# Edits to a minibinder against a Bacilli ASCH domain protein

The target was an ASCH domain-containing protein from Bacilli, possibly one domain of a longer chain.

Target sequence: MNLNKIEKYWNNFKQLHTTTSDTYEAWPFGDNPELATELAQLVLEGKKTATASAYAMYQAENDQLPEVGQYNIILDGQDEPVAIVQTTVVDVIPFDQISSEHAYLEGEGDRSLQYWKDVHEAFFARELLTINQSFSEQMLVVCERFKLLYPFNK

The site spanned the target's N-terminal helix, an exposed strand edge and a neighboring pocket. The 66-residue binder laid its first helix against that helix, paired its second strand with the edge and reached into the pocket with its C-terminal tail.

Starting binder: FDELRRDFEDFLRDKYPDDDEREERDEAMRNFREEVEENPGGSRIRLRYKDGDDDVTLTIRWNLRL

Backbone model:
């Protein structure tokens, strides 16, 4: 991971915007380099404006949920910074109550709820296994929406 | 965490290259080690460093969002 590139990316963003925040996050999507690169491209194309994570993972690490207004550097599968997004909505929703709108905003596959459920069941099952838990249709999902701030396409 | 530790050490040497900045590097590395102890699962790390007079926190996360 090249921390100098990440810091330079953050500092370039701060110079172009009026934001003076002293905190930021950096993370790739998914659990492998190919998925991280694919989903980052969806963000850059404007197709992906939402993401999801398992609530139990935050509980297992005594971690705080995402906060509205936080800044996130999106990393690709090579840990290269490719975008900055700002979290705009955070909701905690049972898996079986996730809306078709949320699935569409995640931008994957045919953007259908069924495709979303198939992919996320597999992903959450892999993650929950690491904390000795199993997938459940009633599991809580942290649903985030975000706005692409950088690079700005206007 | 061993690769990230080396990467952060290299980052700090680039950020604080002078011998009289050794205390800043040492403090940042102490904070890093404390963060590792608080998150043994390895899904998150908070890196604290100074940028000029500003205290900056970068949080890196893995295997969380799809």
């Amino acid at each position: 991971m090249n921390l100098n590139k990440i810091e330079k990316y953050w500092n370039n963003f701060k110079q172009l915007h009026t934001t003076t925040s002293d905190t930021y996050e950096a993370w790739p999507f998914g659990d492998n380099p190919e998925l991280a690169t694919e989903l980052a491209q969806l963000v850059l194309e404007g197709k992906k404006t939402a993401t999801a994570s398992a609530y139990a993972m935050y509980q297992a690490e005594n971690d705080q949920l995402p906060e509205v207004g936080q800044y996130n550097i999106i990393l690709d599968g090579q840990d290269e910074p490719v975008a900055i997004v700002q979290t705009t909505v955070v909701d905690v929703i049972p898996f079986d109550q996730i809306s078709s709108e949320h699935a569409y905003l995640e931008g994957e596959g045919d953007r259908s709820l069924q495709y979303w459920k198939d992919v996320h069941e597999a992903f959450f099952a892999r993650e929950l296994l690491t904390i000795n838990q199993s997938f459940s249709e009633q599991m809580l999902v942290v649903c985030e929406r975000f706005k692409l701030l950088y690079p700005f396409n206007k | 965490f061993d690769e990230l530790r080396r990467d952060f050490e290299d980052f700090l040497r680039d950020k604080y290259p002078d011998d009289d900045e050794r205390e800043e590097r040492d403090e940042a590395m102490r904070n890093f080690r404390e963060e590792v102890e608080e998150n043994p699962g390895g899904s998150r790390i908070r890196l604290r460093y100074k940028d000029g007079d500003d205290d900056v926190t970068l949080t890196i996360r893995w295997n969380l969002r799809l």

All structures and outcomes here are model predictions, and none was measured experimentally. Edits always name binder residues, and each trial was built on and compared with the best design so far, called the parent.

## Trial 1: E24L, R65F

E24, in the second helix, had no steady target contact. R65, in the tail, lay against target W27 and T51 and formed a salt bridge with target E144. For this pair, predicted binding was higher, and the variant became the parent.

L24 also stayed clear of the target. F65 gave up the salt bridge, kept the backbone hydrogen bond to target G30 and packed against target W27, F29 and S53. A ring probably suited these aromatic surroundings, although E24L may have contributed.

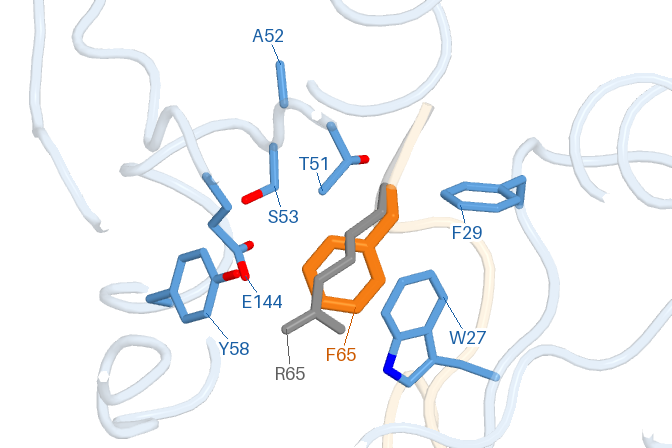
R65F among target W27, F29, T51, S53 and E144, with the old side chain gray, the new one orange and target residues blue. These views use one predicted model apiece and draw its polar contacts as dashes; the discussion ignores those that don't recur across predictions.

## Trial 2: F11H, W62Y

F11, in the first helix, rested on target L3, N4 and E7, while W62, on the second strand, touched target M1. The variant was expected to bind far less tightly than the parent.

H11 gained a hydrogen bond to target N4, and Y62 one to target D79, but binder Y49 and V56 lost their hold on target Y24. The new polar bonds may have been poor compensation for weaker hydrophobic packing.

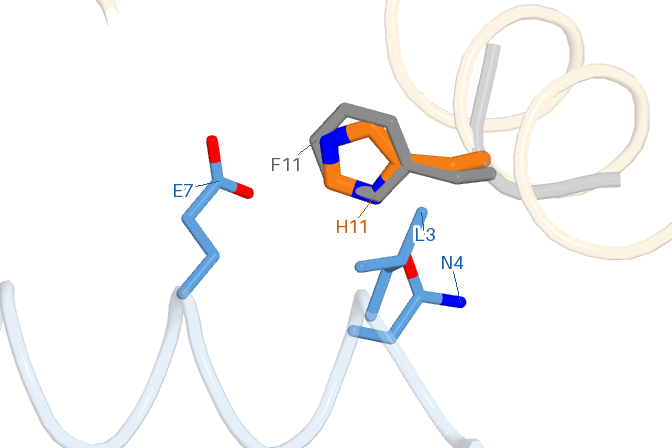
F11H beside target L3, N4 and E7.

## Trial 3: L4V, R44I, L58Q

L4, in the first helix, grazed target M1 and L3. R44, on the first strand, formed a salt bridge with target D63, and L58, on the second, packed against target Y24 and E25. This variant performed far worse than the parent in the model.

V4 only brushed target L3, and I44 shifted to target E61. Q58 hydrogen-bonded to target Y24, which binder Y49 and V56 released. A polar amide may have disrupted this hydrophobic cluster, though no edit was isolated.

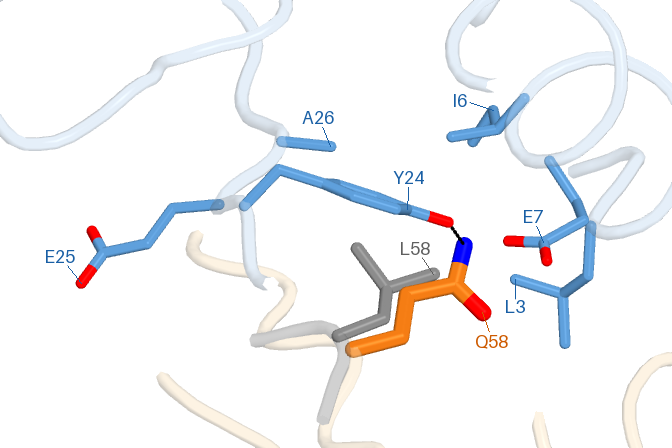
L58Q near target L3, I6, Y24 and E25.

## Trial 4: D14N, D54R

D14, in the first helix, hydrogen-bonded to target N4. D54, on the second strand, sat near the like charge of target D22. Bearing both edits, the binder was predicted to bind more strongly, and it became the parent.

N14 kept the hydrogen bond and also packed against target N4. R54 formed a salt bridge with target D22 and a hydrogen bond to the backbone of target T20. Turning repulsion into attraction was a plausible cause, though either edit could have helped.

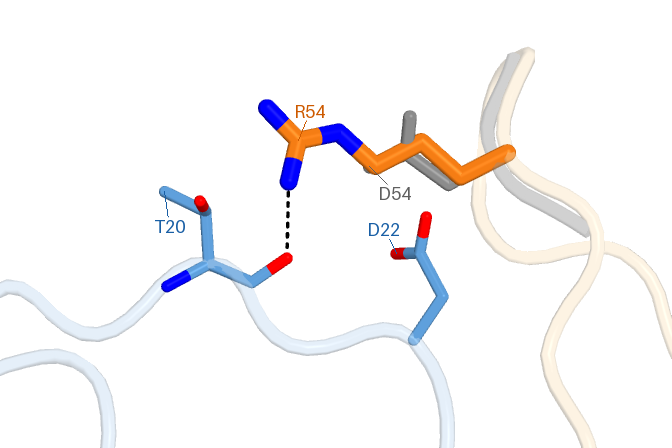
D54R beside target T20 and D22.

## Trial 5: F11G, G41F, L58K

F11 covered target L3, N4 and E7, loop residue G41 skimmed target E61, and L58 lay on target Y24 and E25. The computed outcome, relative to the parent, was a large loss.

G11 had no steady contact, and F41 touched the target only lightly. K58 formed a salt bridge with target E7, while binder K15 lost its own. Removing a ring and placing a charge in the hydrophobic cluster were both plausible costs.

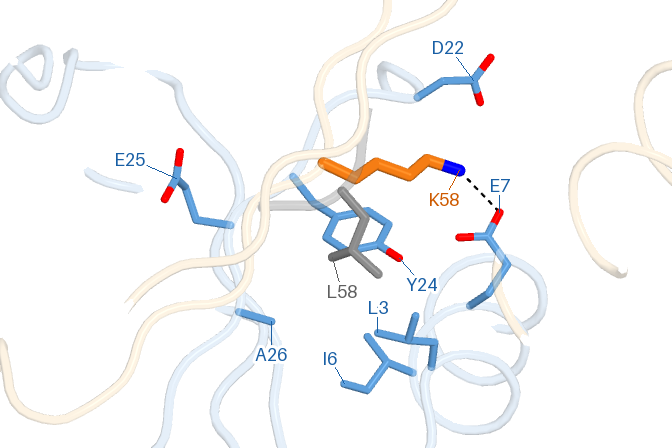
L58K near target L3, E7, Y24 and E25.

## Trial 6: R44K, R54Y, I60V

R44 and R54 paired with target D63 and D22, respectively, and I60, on the second strand, packed against target M1. The prediction was a worse binder.

K44 and V60 preserved their predecessors' contacts, whereas Y54 made no steady one. Losing the arginine's bonds at position 54 was the likeliest explanation.

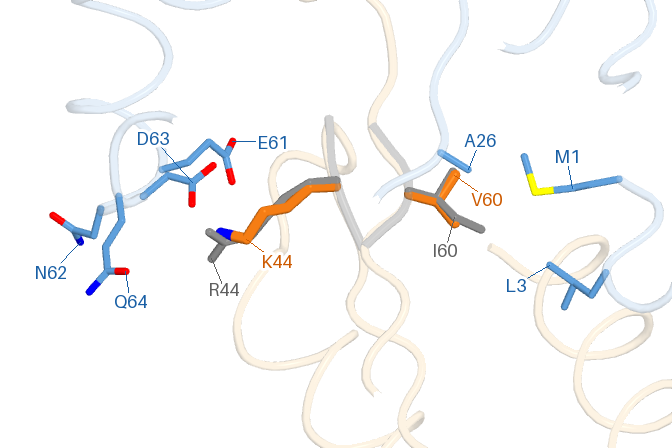
R44K and I60V with target M1, L3, E61 and D63.

## Trial 7: F1Q, E34D, N63G

Neither F1, at the N-terminus, nor E34, in the second helix, contacted the target steadily. N63, at the start of the tail, leaned on target D31. For these edits, modelled binding was higher, and the variant became the parent.

Q1 and D34 made no steady contacts, and G63 only brushed target G30, F123 and E127. The contacts did not explain the gain, though glycine might have eased the tail's turn into the pocket.

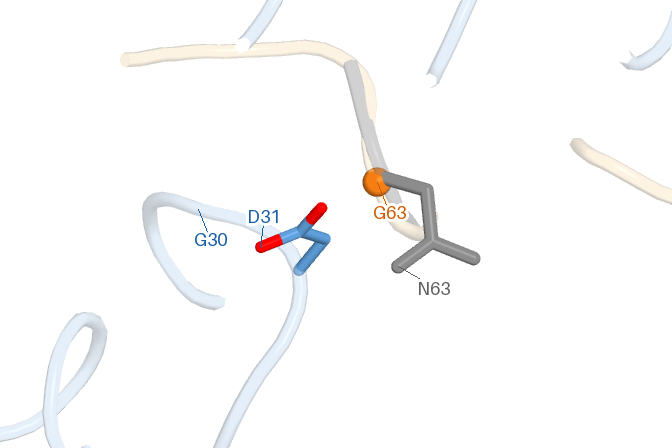
N63G beside target G30 and D31.

## Trial 8: D51L, T59I, I60K

D51, on the first strand, sat near the like charge of target E7. T59 made backbone hydrogen bonds with target Y24 and A26, and I60 touched target M1. The variant was predicted to bind far less tightly than the parent.

L51 had no steady contact. I59 lost the backbone bonds, and K60 bonded to the backbone of target A26 instead, leaving target M1. The strand pairing appeared to have slipped, probably outweighing any relief from repulsion.

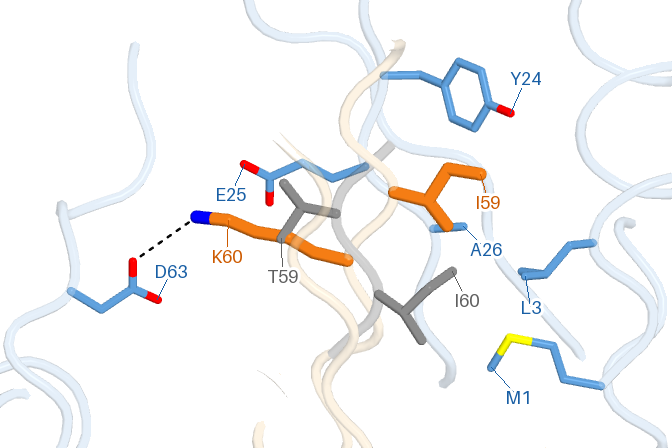
T59I and I60K near target M1, Y24, E25 and A26.

## Trial 9: R54Y, R61Y, L64N

R54 paired with target D22, and R61, on the second strand, with target E25 and D63. L64, in the tail, packed against target S53, M57 and Y58. In the model, this variant performed worse than the parent.

Y54 merely grazed target D22. Y61 kept its packing and backbone bond but lost the salt bridges, and N64 made only glancing contacts. Both charge pairing and hydrophobic contact had diminished, and either could explain the decline.

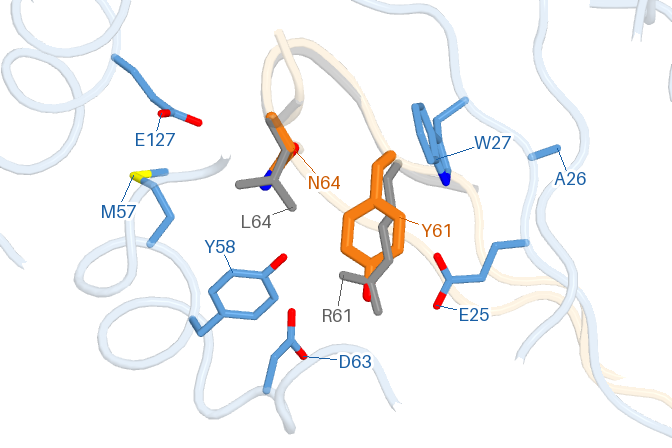
R61Y and L64N near target E25, W27, M57, Y58 and D63.

## Trial 10: E23R, E37R, R44F

E23 and E37, in the second helix, had no steady target contacts, while R44 paired with target D63. With these edits, the binder was expected to bind with about unchanged strength, so the parent stayed.

Neither new arginine engaged the target. F44 packed against target E61 and D63, perhaps offsetting the lost salt bridge.

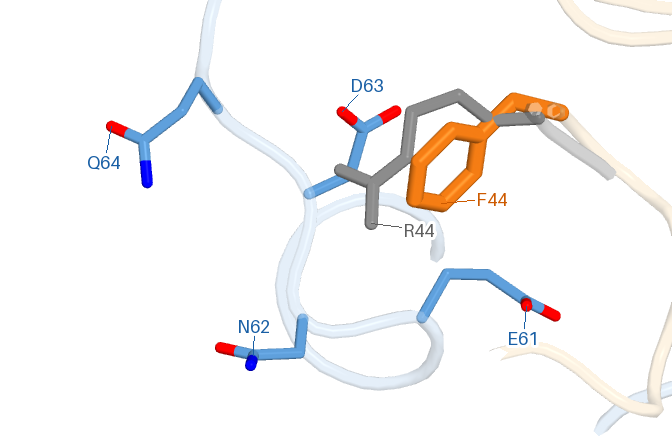
R44F beside target E61 and D63.

## Trial 11: F8R, F65L

F8, in the first helix, packed against target L3, and F65 against target W27, F29 and S53. Compared with the parent, the predicted result was a large loss.

R8 scarcely reached target L3. L65 touched target W27 and T51 but not F29, and binder L66 lost target V119. Both edits removed a ring, and this trial alone could not separate their effects.

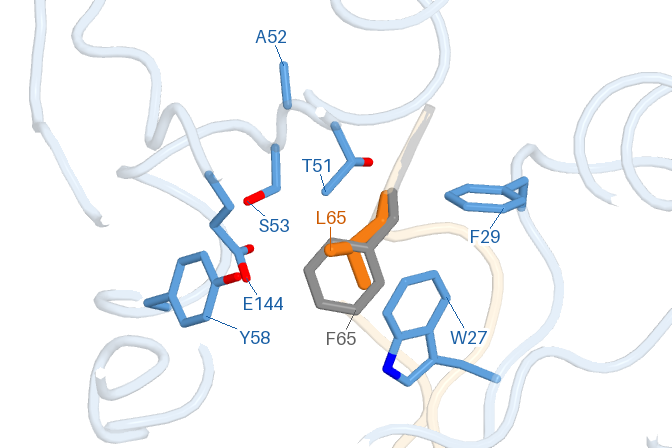
F65L among target W27, F29, T51 and S53.

## Trial 12: R44F, D55N

R44 formed its salt bridge with target D63, and D55, on the second strand, lightly touched target D22. The prediction was essentially no change in binding.

F44 again lay against target E61 and D63, and N55 remained marginal. Neither original charge appeared essential.

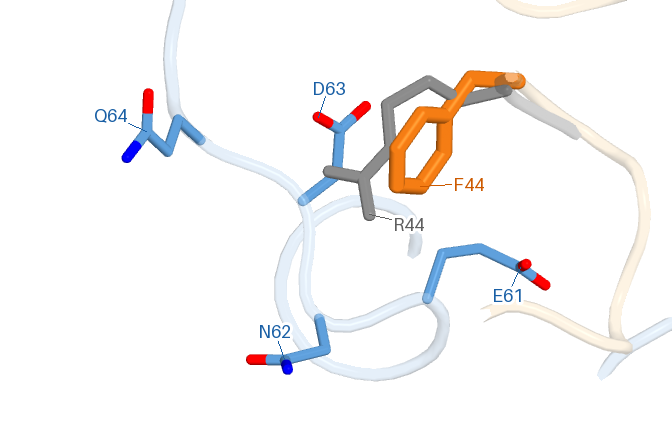
R44F near target E61, N62 and D63.

## Trial 13: D20S, R44F

D20, in a loop, had no steady target contact, and R44 paired with target D63. For this pair, computed binding was roughly steady.

S20 stayed off the interface and F44 packed as before, again suggesting an even exchange of salt bridge for packing.

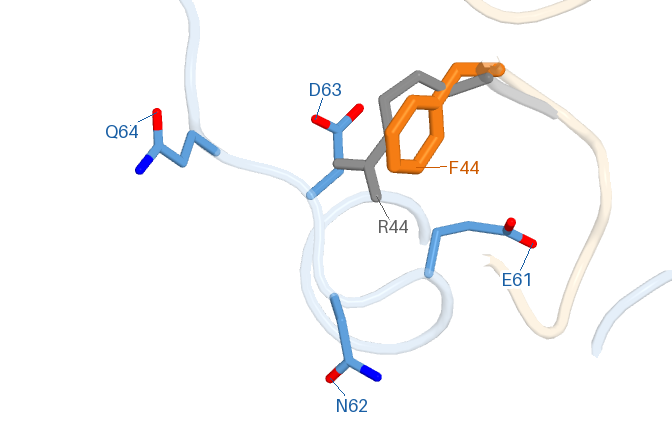
R44F with target E61, D63 and Q64.

## Trial 14: N14Y, L58Y, F65W

N14 hydrogen-bonded to target N4, L58 lay on target Y24 and E25, and F65 sat against target W27, F29 and S53. The variant was expected to bind far less tightly than the parent.

Y14 lost the hydrogen bond, while Y58 gained one to the backbone of target L3 and W65 one to target E144. However, binder R61, L64 and L66 lost packing against target W27, S53 and L39, respectively. The larger rings may have crowded their neighbors out of position.

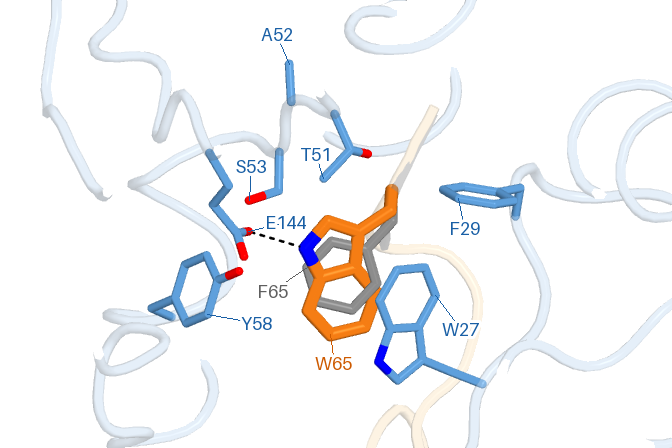
F65W among target W27, F29, T51 and E144.

## Trial 15: D20S, D55N

D20 lay away from the interface, and D55 skimmed target D22. The modelled variant performed about on par with the parent.

S20 and N55 changed no contacts, consistent with both positions being peripheral.

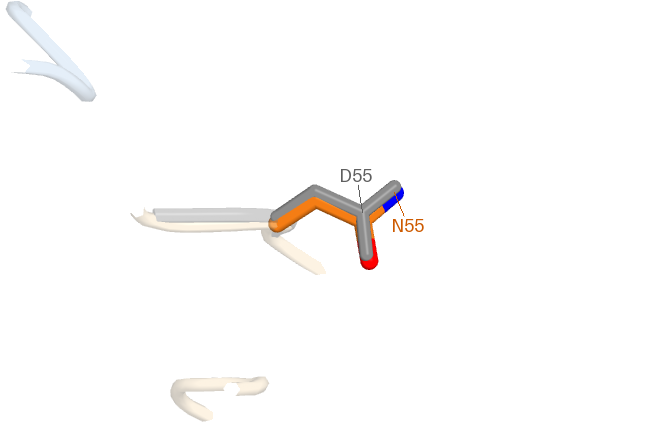
D55N, with no target residue close enough to be drawn.

## Trial 16: G41A, F65L

G41 brushed target E61, while F65 packed against target W27, F29 and S53. Bearing these edits, the binder was predicted to bind about as strongly as the parent.

A41 stayed marginal, and L65 made the same contacts as in trial 11. Leucine therefore seemed adequate here, pointing to F8R, which put a charge beside hydrophobic target L3, as the main cause of that earlier loss.

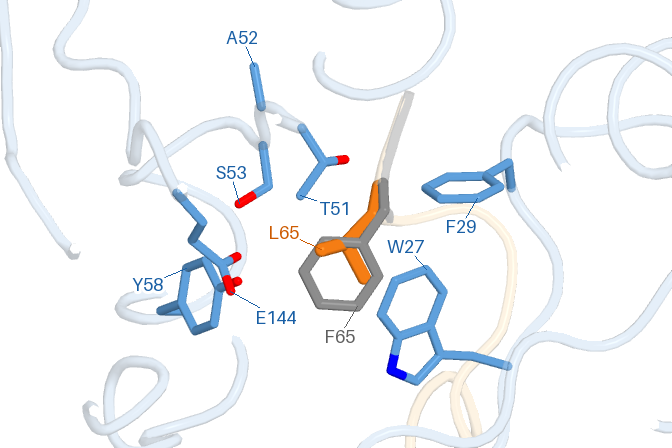
F65L near target W27, F29, T51 and E144.

## Trial 17: R46P, D55N

R46, on the first strand, formed a salt bridge with target D63, and D55 grazed target D22. Against the parent, the computed outcome was a wash.

P46 made no steady contact, and N55 remained peripheral. The salt bridge was perhaps redundant, since binder R44 and R61 also paired with target D63.

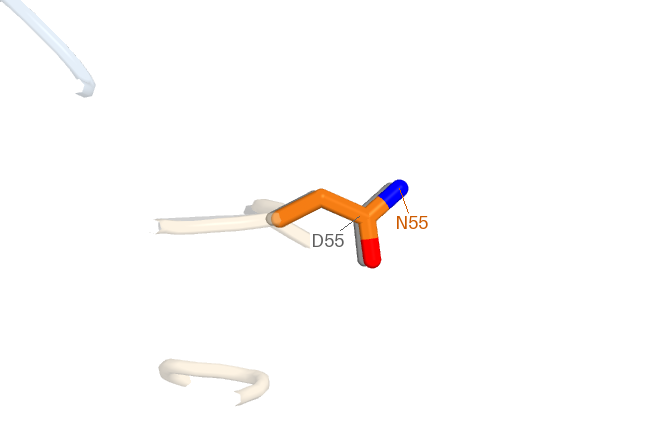
D55N, shown without target residues because none lies close enough.

## Trial 18: E35A, R44F

E35, in the second helix, had no steady target contact, and R44 paired with target D63. The prediction was little or no change in binding.

A35 stayed clear of the target, and F44 once more packed against target E61 and D63, reinforcing the impression of a tolerant position.

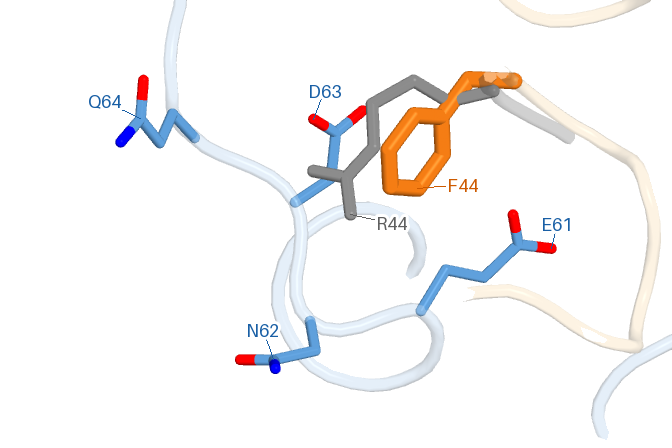
R44F alongside target E61, N62, D63 and Q64.

## Trial 19: N39G, R44M, L47S

Loop residue N39 skimmed target E61, R44 paired with target D63, and L47, on the first strand, packed against target L3. For these edits, predicted binding was far lower.

G39 and S47 made no steady contacts, M44 only grazed target E61 and D63, and binder D7 lost its contacts with target M1 and L3. Since R44 had been replaceable, L47S was the leading suspect, plausibly loosening both the binder's core and its cover over target L3.

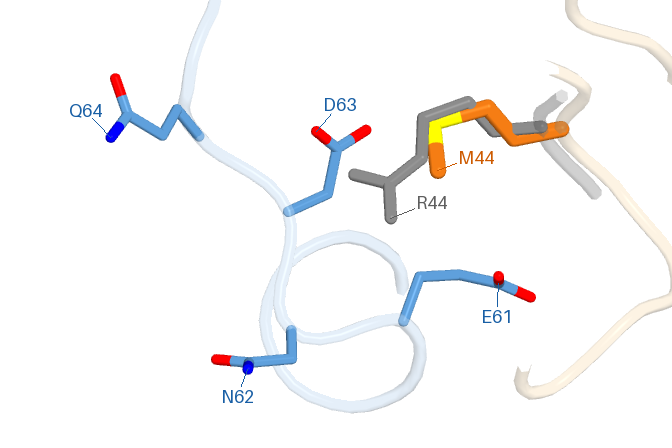
R44M beside target E61 and D63.

## What the target wants

The best design came from trial 7 and carried F1Q, D14N, E24L, E34D, D54R, N63G and R65F. It was predicted to bind far better than the starting design, with a confidently modelled interface.

Final binder: QDELRRDFEDFLRNKYPDDDERELRDEAMRNFRDEVEENPGGSRIRLRYKDGDRDVTLTIRWGLFL

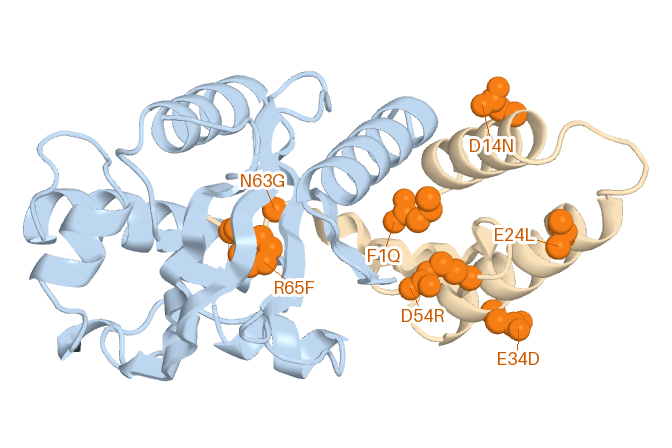
The whole final complex, with the target pale blue, the binder pale orange and side chains that differ from the start shown as orange spheres.

The predictions favored hydrophobic side chains at binder F8, F11 and L47 around target L3, and at L58 against target Y24. Every variant that altered one of these fared far worse, although each carried other edits. They also favored intact backbone pairing of binder T57, T59 and R61 with the target strand edge.

In the tail, the models favored phenylalanine or leucine at position 65 beside target W27, and the best design kept hydrophobic L64. Binder L66 filled the pocket formed by target L35, L39, V119, H120 and F123, but was never varied.

Among the charges, the predictions favored arginine at binder position 54 opposite target D22, and R61 stayed paired with target E25 and D63. Binder positions 20, 44, 46 and 55 tolerated some change. The models argued against polar or charged residues in the hydrophobic cluster, against edits that shifted the strand pairing, and against accepting new hydrogen bonds at the expense of existing packing.